# Designing a nanobody against the exodeoxyribonuclease 7 small subunit

The target is the exodeoxyribonuclease 7 small subunit from a Chloroflexota bacterium.

Target sequence: MTEKTDSYEKKFELLEILVRKLEESSNIEESVKIFDEAIKLAKECHTLLQKSSLRIKQIEDDWNNIINNDE

Starting nanobody, numbered sequentially rather than by an antibody scheme: QVQLVETGGGLVQPGGSLRLSCTASGFTGVITTWTWYRQAPGKQRELVAVIMPTVDITNYTDSVRGRFTISRDNTKNMVYLQMNSLKPEDTAVYYCNVGDSDSWGQGTQVTVSS

Predicted starting complex, target first:
């Protein structure tokens, strides 16, 4: 597995922890801080997903070129 | 480049204790997340503990909850893992990591055996 996939999984694990802590929080100031950090991680996860989607498409294109042009 | 150095591993009997330390250097900005992972031979690296100082959160994988404690020194870019009541199942190379880093140190070997 690539380092990008490991990085996404790492960030997603952290995000899940934050969401669970947010659900458990009864202090509004604490909840706002947790939510802010969760939003930052969610944006990073989204960015990594977009990069993975583009890389998958690039691999597909490369494979099709190899099959179609392999002599 | 971020450099991570883990220390404090060793050979210990079941029920014993070890304290791991990790130093990060070359990181620019504020480290918002410290993690400890472990990897046994032939297994994938697994998350053990996390501390997120900016939101005052710690969390642990179920198998170490209540036995391990993660902590950090605000002034030294250091994180610690206090490991108590060690079991043979805790035998692994332990690695620390920070936030966005894809860099890994050499790790520190923990061996729990009679």
């Amino acid at each position: 597995m690539t380092e990008k996939t490991d990085s996404y999984e790492k960030k997603f694990e952290l995000l899940e922890i934050l969401v669970r802590k947010l659900e458990e929080s009864s202090n509004i100031e604490e909840s706002v801080k947790i939510f802010d950090e969760a939003i930052k991680l969610a944006k990073e996860c989204h960015t990594l997903l977009q990069k993975s989607s583009l890389r998958i498409k690039q691999i597909e294109d490369d494979w099709n070129n190899i099959i179609n042009n392999d002599e | 480049q971020v450099q991570l150095v883990e220390t404090g591993g060793g050979l210990v009997q079941p029920g014993g204790s070890l304290r791991l330390s990790c130093t990060a250097s070359g990181f620019t900005g504020v480290i918002t997340t410290w993690t400890w992972y472990r990897q046994a031979p032939g297994k994938q690296r697994e998350l053990v503990a996390v501390i997120m100082p900016t939101v005052d959160i710690t969390n642990y994988t179920d198998s170490v909850r209540g036995r391990f404690t993660i902590s950090r020194d605000n002034t030294k870019n250091m994180v610690y893992l206090q490991m108590n009541s060690l079991k043979p199942e805790d035998t692994a190379v332990y690695y620390c990591n920070v936030g966005d880093s894809d860099s890994w140190g050499q790790g520190t070997q923990v061996t729990v055996s009679s």

All structures and binding effects described here are predicted by computation, and none has been measured.

## Round 1

Q: The starting nanobody, the initial reference, has no reliable pose on the target, so its contacts are unknown. What happens with T32S in CDR1 and V50R in CDR2?

A: Computed binding goes down. The variant has no reliable pose either, so no contact explains the decline.

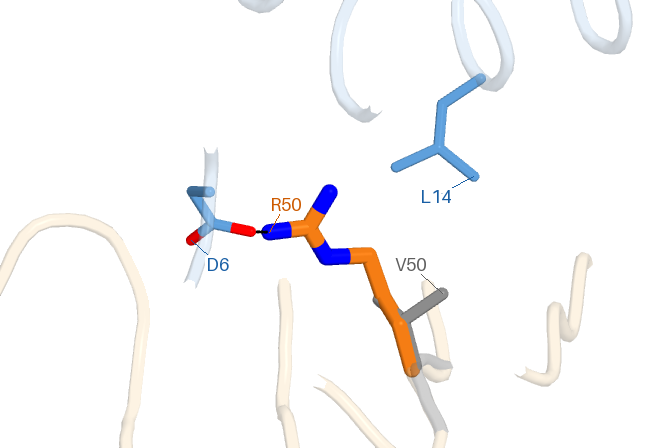
V50R (old side chain gray, new orange) with target D6 and L14 (blue), the old binder laid onto the new pose. These views use one predicted model apiece and draw its polar contacts as dashes; the text goes by what most predictions agree on, which may be fewer bonds.

## Round 2

Q: I57T makes a CDR2 side chain smaller and polar, while D102N removes a negative charge from CDR3. Neither original residue has a known partner. Does the prediction move?

A: Computed binding stays about level, and the nanobody's placement remains uncertain.

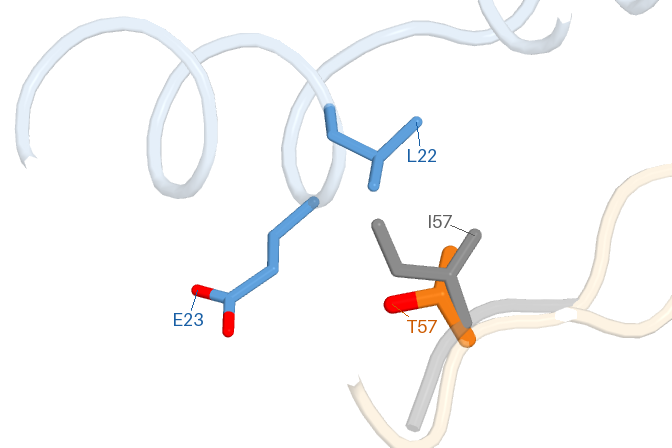
I57T with target L22 and E23, the old binder laid onto the new pose.

## Round 3

Q: N59S shortens a polar CDR2 residue, and D100N neutralizes a CDR3 aspartate, both without established contacts. What is the effect?

A: The predicted effect is roughly neutral. Together, these mild substitutions still leave the nanobody without a convincing site.

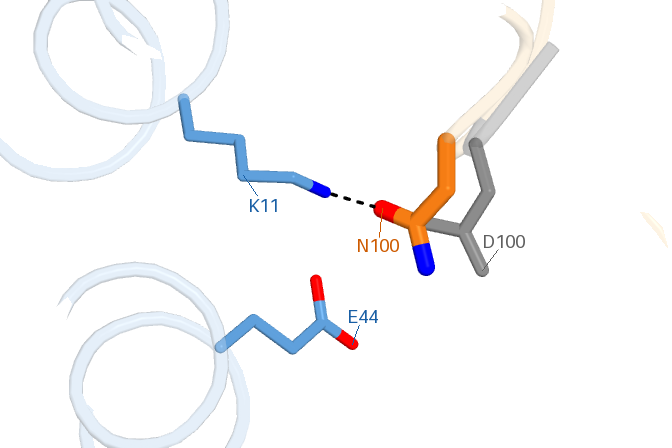
D100N with target K11 and E44.

## Round 4

Q: V50S and T54S replace branched CDR2 residues, whose contacts are unknown, with serine. How does the complex respond?

A: The pair is predicted to destabilize it. Both substitutions remove nonpolar surface, but without a dependable pose the cause stays open.

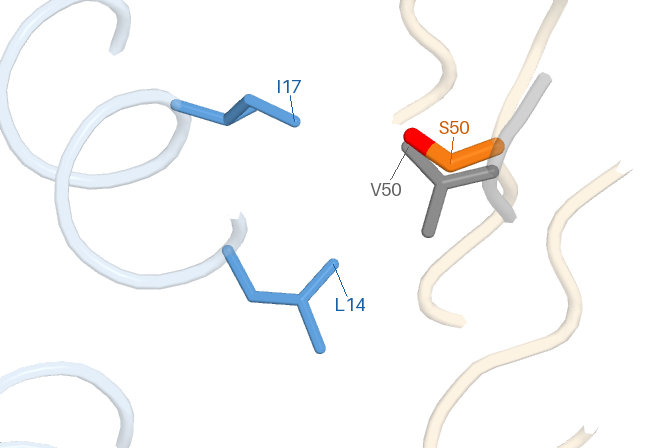
V50S with target L14 and I17.

## Round 5

Q: In CDR3, which has no defined contacts, G99E replaces a flexible glycine with an acid and D100Y adds an aromatic ring. What follows?

A: The predicted effect is negative. No trustworthy interface emerges to show which substitution is responsible.

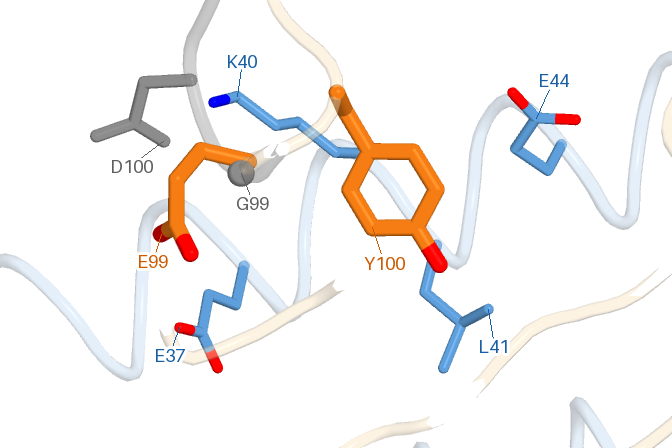
D100Y and G99E with target E37, K40, L41 and E44, the old binder laid onto the new pose.

## Round 6

Q: V55L and T58G alter bulk and flexibility in CDR2, and D100R reverses a charge in CDR3. None of these positions has a known partner. How does the variant fare?

A: Computed binding falls, for reasons the unresolved pose cannot reveal.

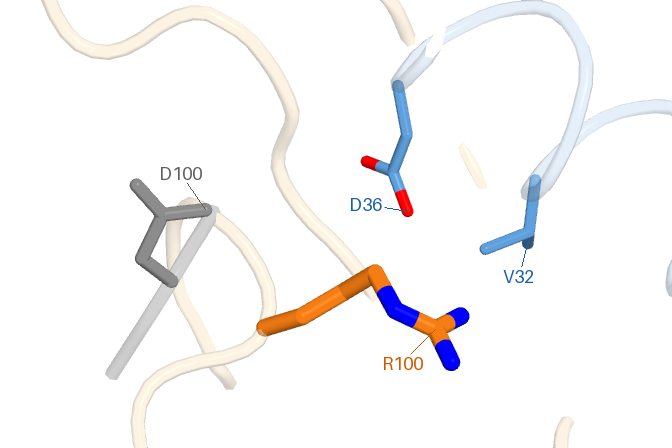
D100R with target V32 and D36, the old binder laid onto the new pose.

## Round 7

Q: N97R and D102G make CDR3 more positive, at positions with no established contacts. Does the shift in charge matter?

A: There is little predicted change, and the nanobody still lacks a settled position.

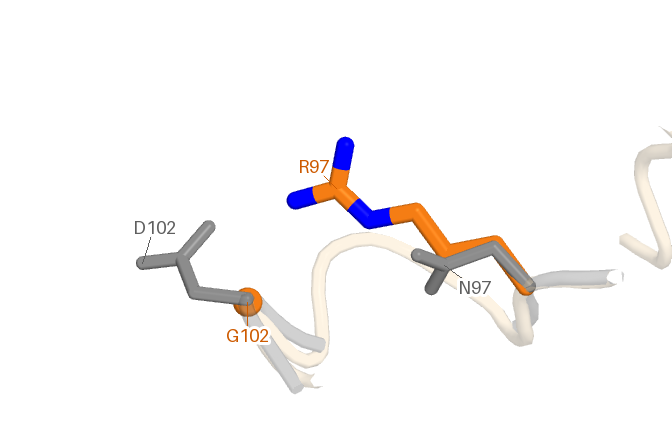
D102G and N97R, the old binder laid onto the new pose, with no target residue close enough to draw.

## Round 8

Q: D100L and D102S exchange the CDR3 aspartates, whose partners are unknown, for a hydrophobic and a small polar residue. What results?

A: Computed binding is about the same. The pose remains uncertain, and the starting nanobody is still the reference.

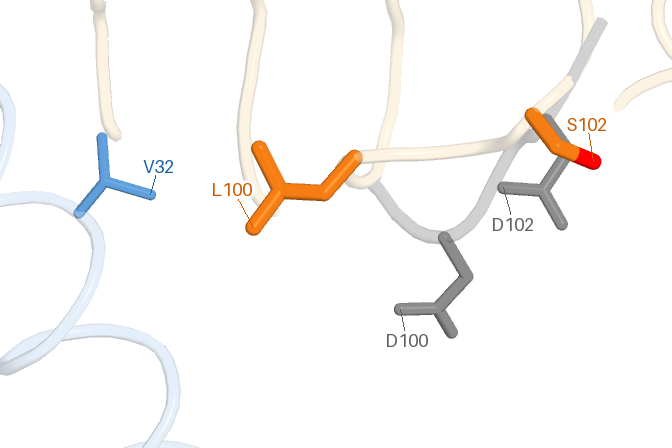
D100L and D102S with target V32, the old binder laid onto the new pose.

## Round 9

Q: M52F replaces a flexible CDR2 methionine with a rigid ring, and D100N removes a CDR3 charge. Neither old residue has assignable contacts. What does this combination do?

A: It is predicted to stabilize the complex and becomes the reference. A defined pose appears, with binder F52 against target L14 and L18, and binder N100 grazing target S7, K10, K11, L14 and E44.

The ring plausibly anchors the nanobody by covering exposed leucines on a helix. D100N brought no gain alongside N59S in round 3, which points toward F52 without isolating its effect.

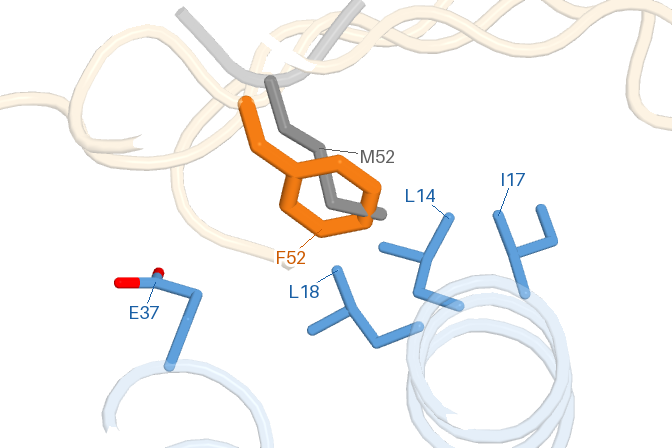
M52F with target L14, I17, L18 and E37.

## Round 10

Q: Binder V30 in CDR1 makes no lasting contact, while I57 rests against target K21 and I34. What do V30T and I57L change?

A: The predicted effect is neutral, so neither is kept. T30 also makes no lasting contact, and L57 retains the same partners. Either isomer seems able to cover the target's isoleucine and the nonpolar stem of its lysine.

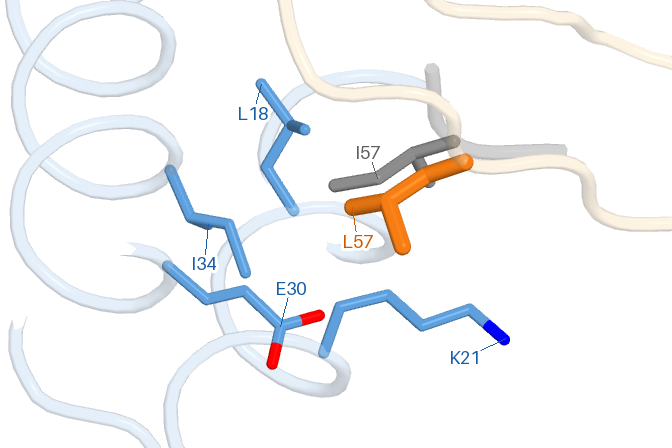
I57L with target L18, K21, E30 and I34.

## Round 11

Q: Binder T32 only brushes target E37, and I57 lies against target K21 and I34. What happens when T32D accompanies I57L?

A: Computed binding hardly moves, and the reference stands. L57 again preserves the packing. D32 puts a negative charge near target E37, yet no net penalty appears, perhaps because water screens the repulsion at the edge of the interface.

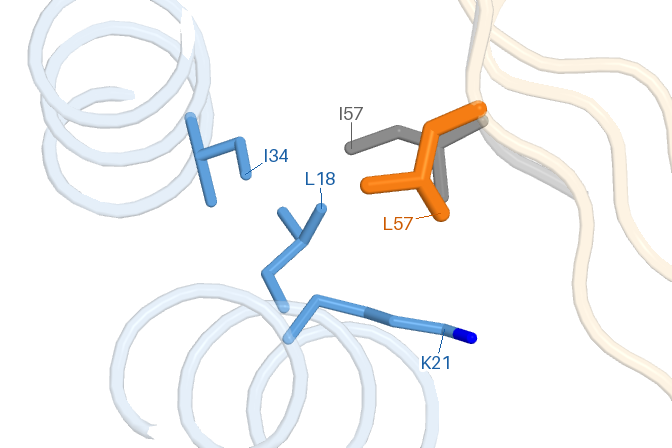
I57L with target L18, K21 and I34.

## Round 12

Q: Binder N59 lies against target I17 and K21, and G99 makes slight contact with target K11. How do N59E and G99N affect the complex?

A: Computed binding goes up, and both substitutions enter the reference. E59 still packs against target I17 and now forms a salt bridge with K21, while N99 has no persistent contact.

Glutamate suits this spot because its methylenes can cover the isoleucine while its carboxylate reaches the lysine. That is the likelier source of the gain, though N99 could influence the shape of CDR3.

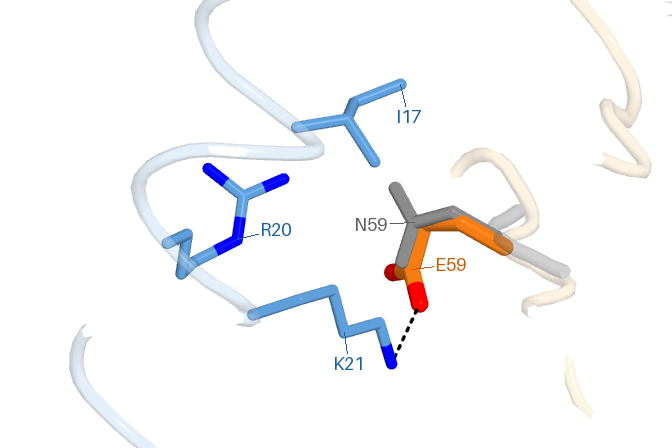
N59E with target I17, R20 and K21.

## Round 13

Q: Binder F52 packs against target L18, E59 meets target I17 and pairs with K21, and N100 skims target K11 and L14. What comes of F52Y, E59R and N100D?

A: The predicted effect is strongly negative, and the defined pose is lost. Y52 would bring a hydroxyl to a hydrophobic patch, R59 would face a lysine with a like charge, and D100 would put a charge near a leucine. Any of these could contribute, and the reference is unchanged.

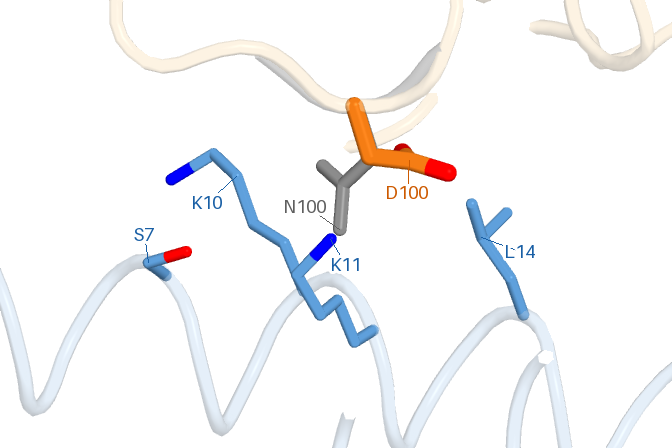
N100D with target S7, K10, K11 and L14, the variant laid onto the earlier design's pose.

## Round 14

Q: Binder T32 lightly contacts target E37, and binder T54 hydrogen-bonds to that same glutamate. What is the outcome of T32R with T54I?

A: The predicted effect is positive, and both are carried forward. R32 forms a salt bridge with target E37 and lies against K40, despite their like charges. I54 packs against E37 instead of hydrogen-bonding to it, and binder F52 gains contact with target I17.

The substitutions may be complementary, with arginine satisfying the glutamate's charge while isoleucine covers its stem. Their separate shares are unknown.

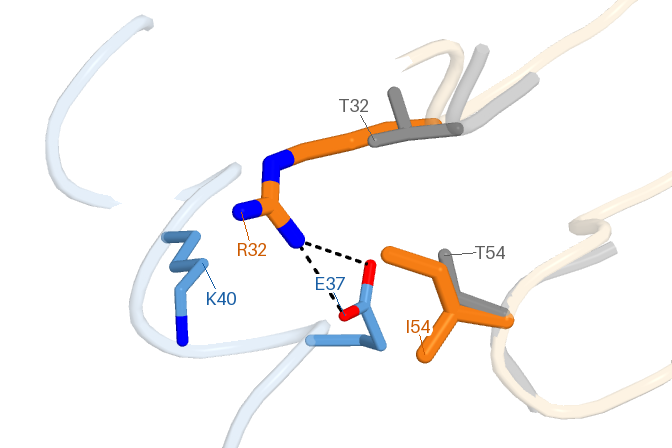
T32R and T54I with target E37 and K40.

## Round 15

Q: Binder I54 rests on target E37, and V55 fits against target K33, I34 and E37. How does the design respond to I54N and V55Y?

A: Computed binding drops sharply, so the reference stays. N54 only grazes target D36, E37 and K40. Y55 contacts target K33 and D36, hydrogen-bonding to the latter, but no longer covers I34 or E37. Binder R32 loses its salt bridge, and F52 loses target I17.

The larger ring and the polar asparagine probably shift CDR2, at a cost the new hydrogen bond cannot repay.

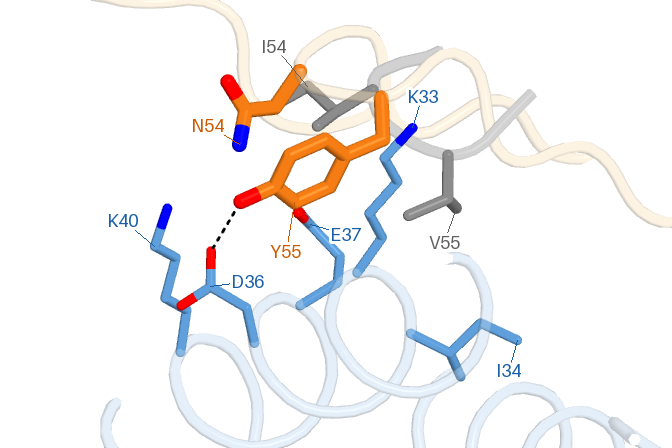
V55Y and I54N with target K33, I34, D36, E37 and K40.

## Round 16

Q: Binder F52 covers target L14, I17 and L18, and I57 touches target K21 and I34. Binder E59 lies against target I17 and forms salt bridges with R20 and K21. What do F52L, I57L and E59H do together?

A: They are predicted to destabilize the complex severely, leaving no reliable pose, and are dropped. I57L was tolerated in rounds 10 and 11, so suspicion falls on the others. Leucine offers less surface than phenylalanine, and histidine lacks the negative charge that complements the basic residues.

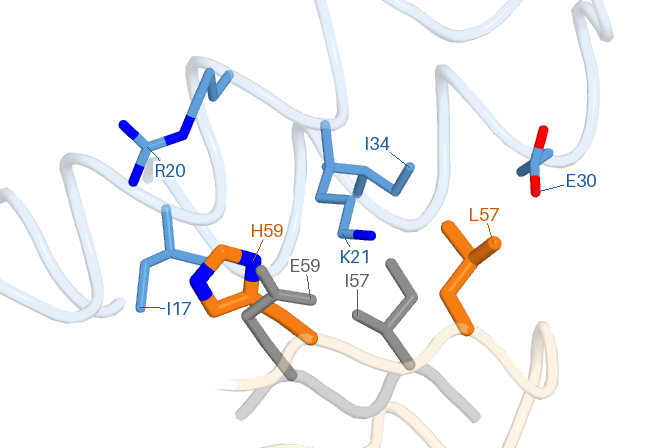
E59H and I57L with target I17, R20, K21, E30 and I34.

## Round 17

Q: Binder V55 contacts target K33, I34 and E37. Binder N100 lies against target K10, K11 and L14, with a backbone hydrogen bond to K11. What happens with V55T and N100M?

A: Computed binding goes down steeply, and neither is kept. T55 retains target K33 and hydrogen-bonds to E37 but leaves I34. M100 contacts target K11, L14 and L41, giving up K10 and the backbone bond.

Elsewhere, binder F52 trades target L14 and I17 for E37 and L41, I54 loses E37, and I57 picks up K33. The nanobody appears to slide, drawn perhaps by the new hydroxyl or the longer methionine.

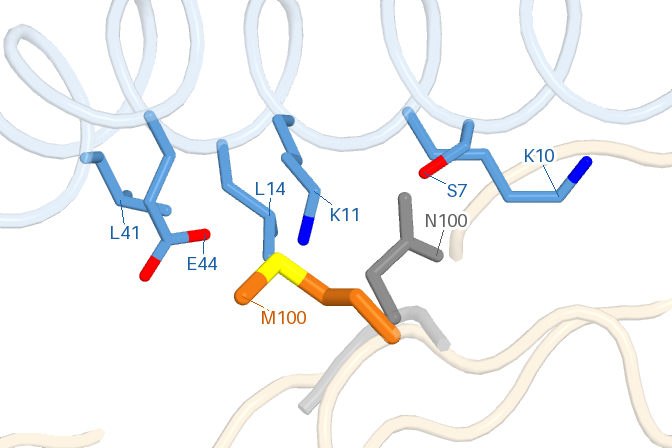
N100M with target S7, K10, K11, L14, L41 and E44.

## Round 18

Q: Binder I57 sits against target K21 and I34, while T58 just reaches target K21. What is the effect of I57F and T58S?

A: Computed binding is essentially unchanged, and the reference is retained. F57 packs against target I17 and K21 rather than I34, S58 has no stable contact, and binder E59 loses its salt bridge to K21. The ring's packing may offset those losses.

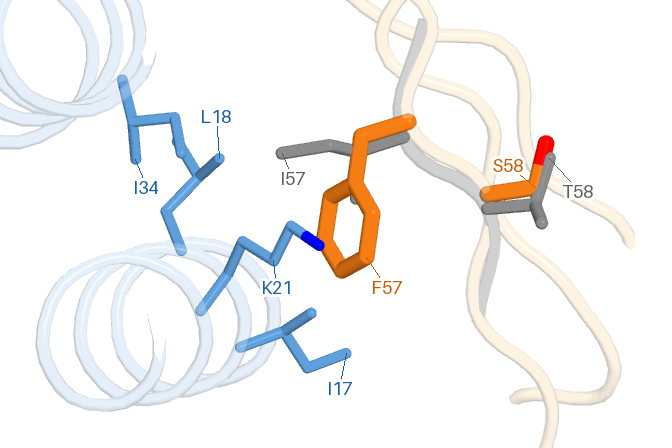
I57F and T58S with target I17, L18, K21 and I34.

## Round 19

Q: Binder V30 and S101 make no lasting contacts, while N100 packs against target K10, K11 and L14 and has a backbone hydrogen bond to K11. How do V30T, N100L and S101Q fare?

A: Computed binding rises, and the variant becomes the reference. L100 keeps the same packing partners without the backbone bond, and binder D102 loses a hydrogen bond to target S7. T30 and Q101 make no persistent contacts.

Leucine plausibly suits a pocket of lysine stems and L14, though its effect is not isolated. Hydrophobicity here is no guarantee: leucine brought no gain in round 8, before a pose existed, and methionine was part of the decline in round 17.

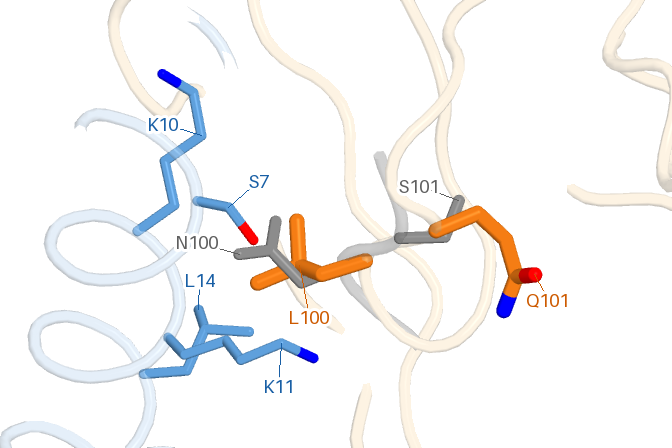
N100L and S101Q with target S7, K10, K11 and L14.

## What the target wants from a binder

The best design overall comes from round 19 and carries V30T, T32R, M52F, T54I, N59E, G99N, D100L and S101Q. Its predicted binding is far better than the start's, with a confidently modelled interface.

Final nanobody: QVQLVETGGGLVQPGGSLRLSCTASGFTGTIRTWTWYRQAPGKQRELVAVIFPIVDITEYTDSVRGRFTISRDNTKNMVYLQMNSLKPEDTAVYYCNVNLQDSWGQGTQVTVSS

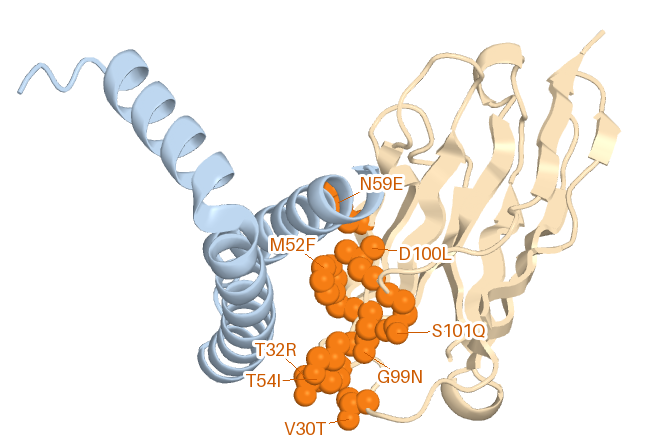
The final complex, with the target pale blue, the binder pale orange and side chains that differ from the start as orange spheres.

The predictions favor hydrophobic cover for the target's helical patch of L14, I17 and L18, led by phenylalanine at binder position 52. Binder T33, T35, V50 and L100 also surround target L14. Framework Y37, R45 and W104 pack against target K10, framework L47 meets E13 and L14, and binder N99 makes a backbone hydrogen bond to K11.

Around target K21, K33, I34 and E37, the favored side chains are nonpolar: isoleucine at binder position 54, valine at 55, and isoleucine, leucine or phenylalanine at 57. At the rim, the models favor opposite charges, with binder E59 facing target K21 and binder R32 facing target E37, although rounds 11 and 18 suggest some tolerance there.

The predictions argue against replacing F52 or E59, putting tyrosine or threonine at 55, and trading hydrophobic packing for a hydrogen bond that shifts the pose. Because the substitutions were tested in combination, these preferences for individual positions remain inferences.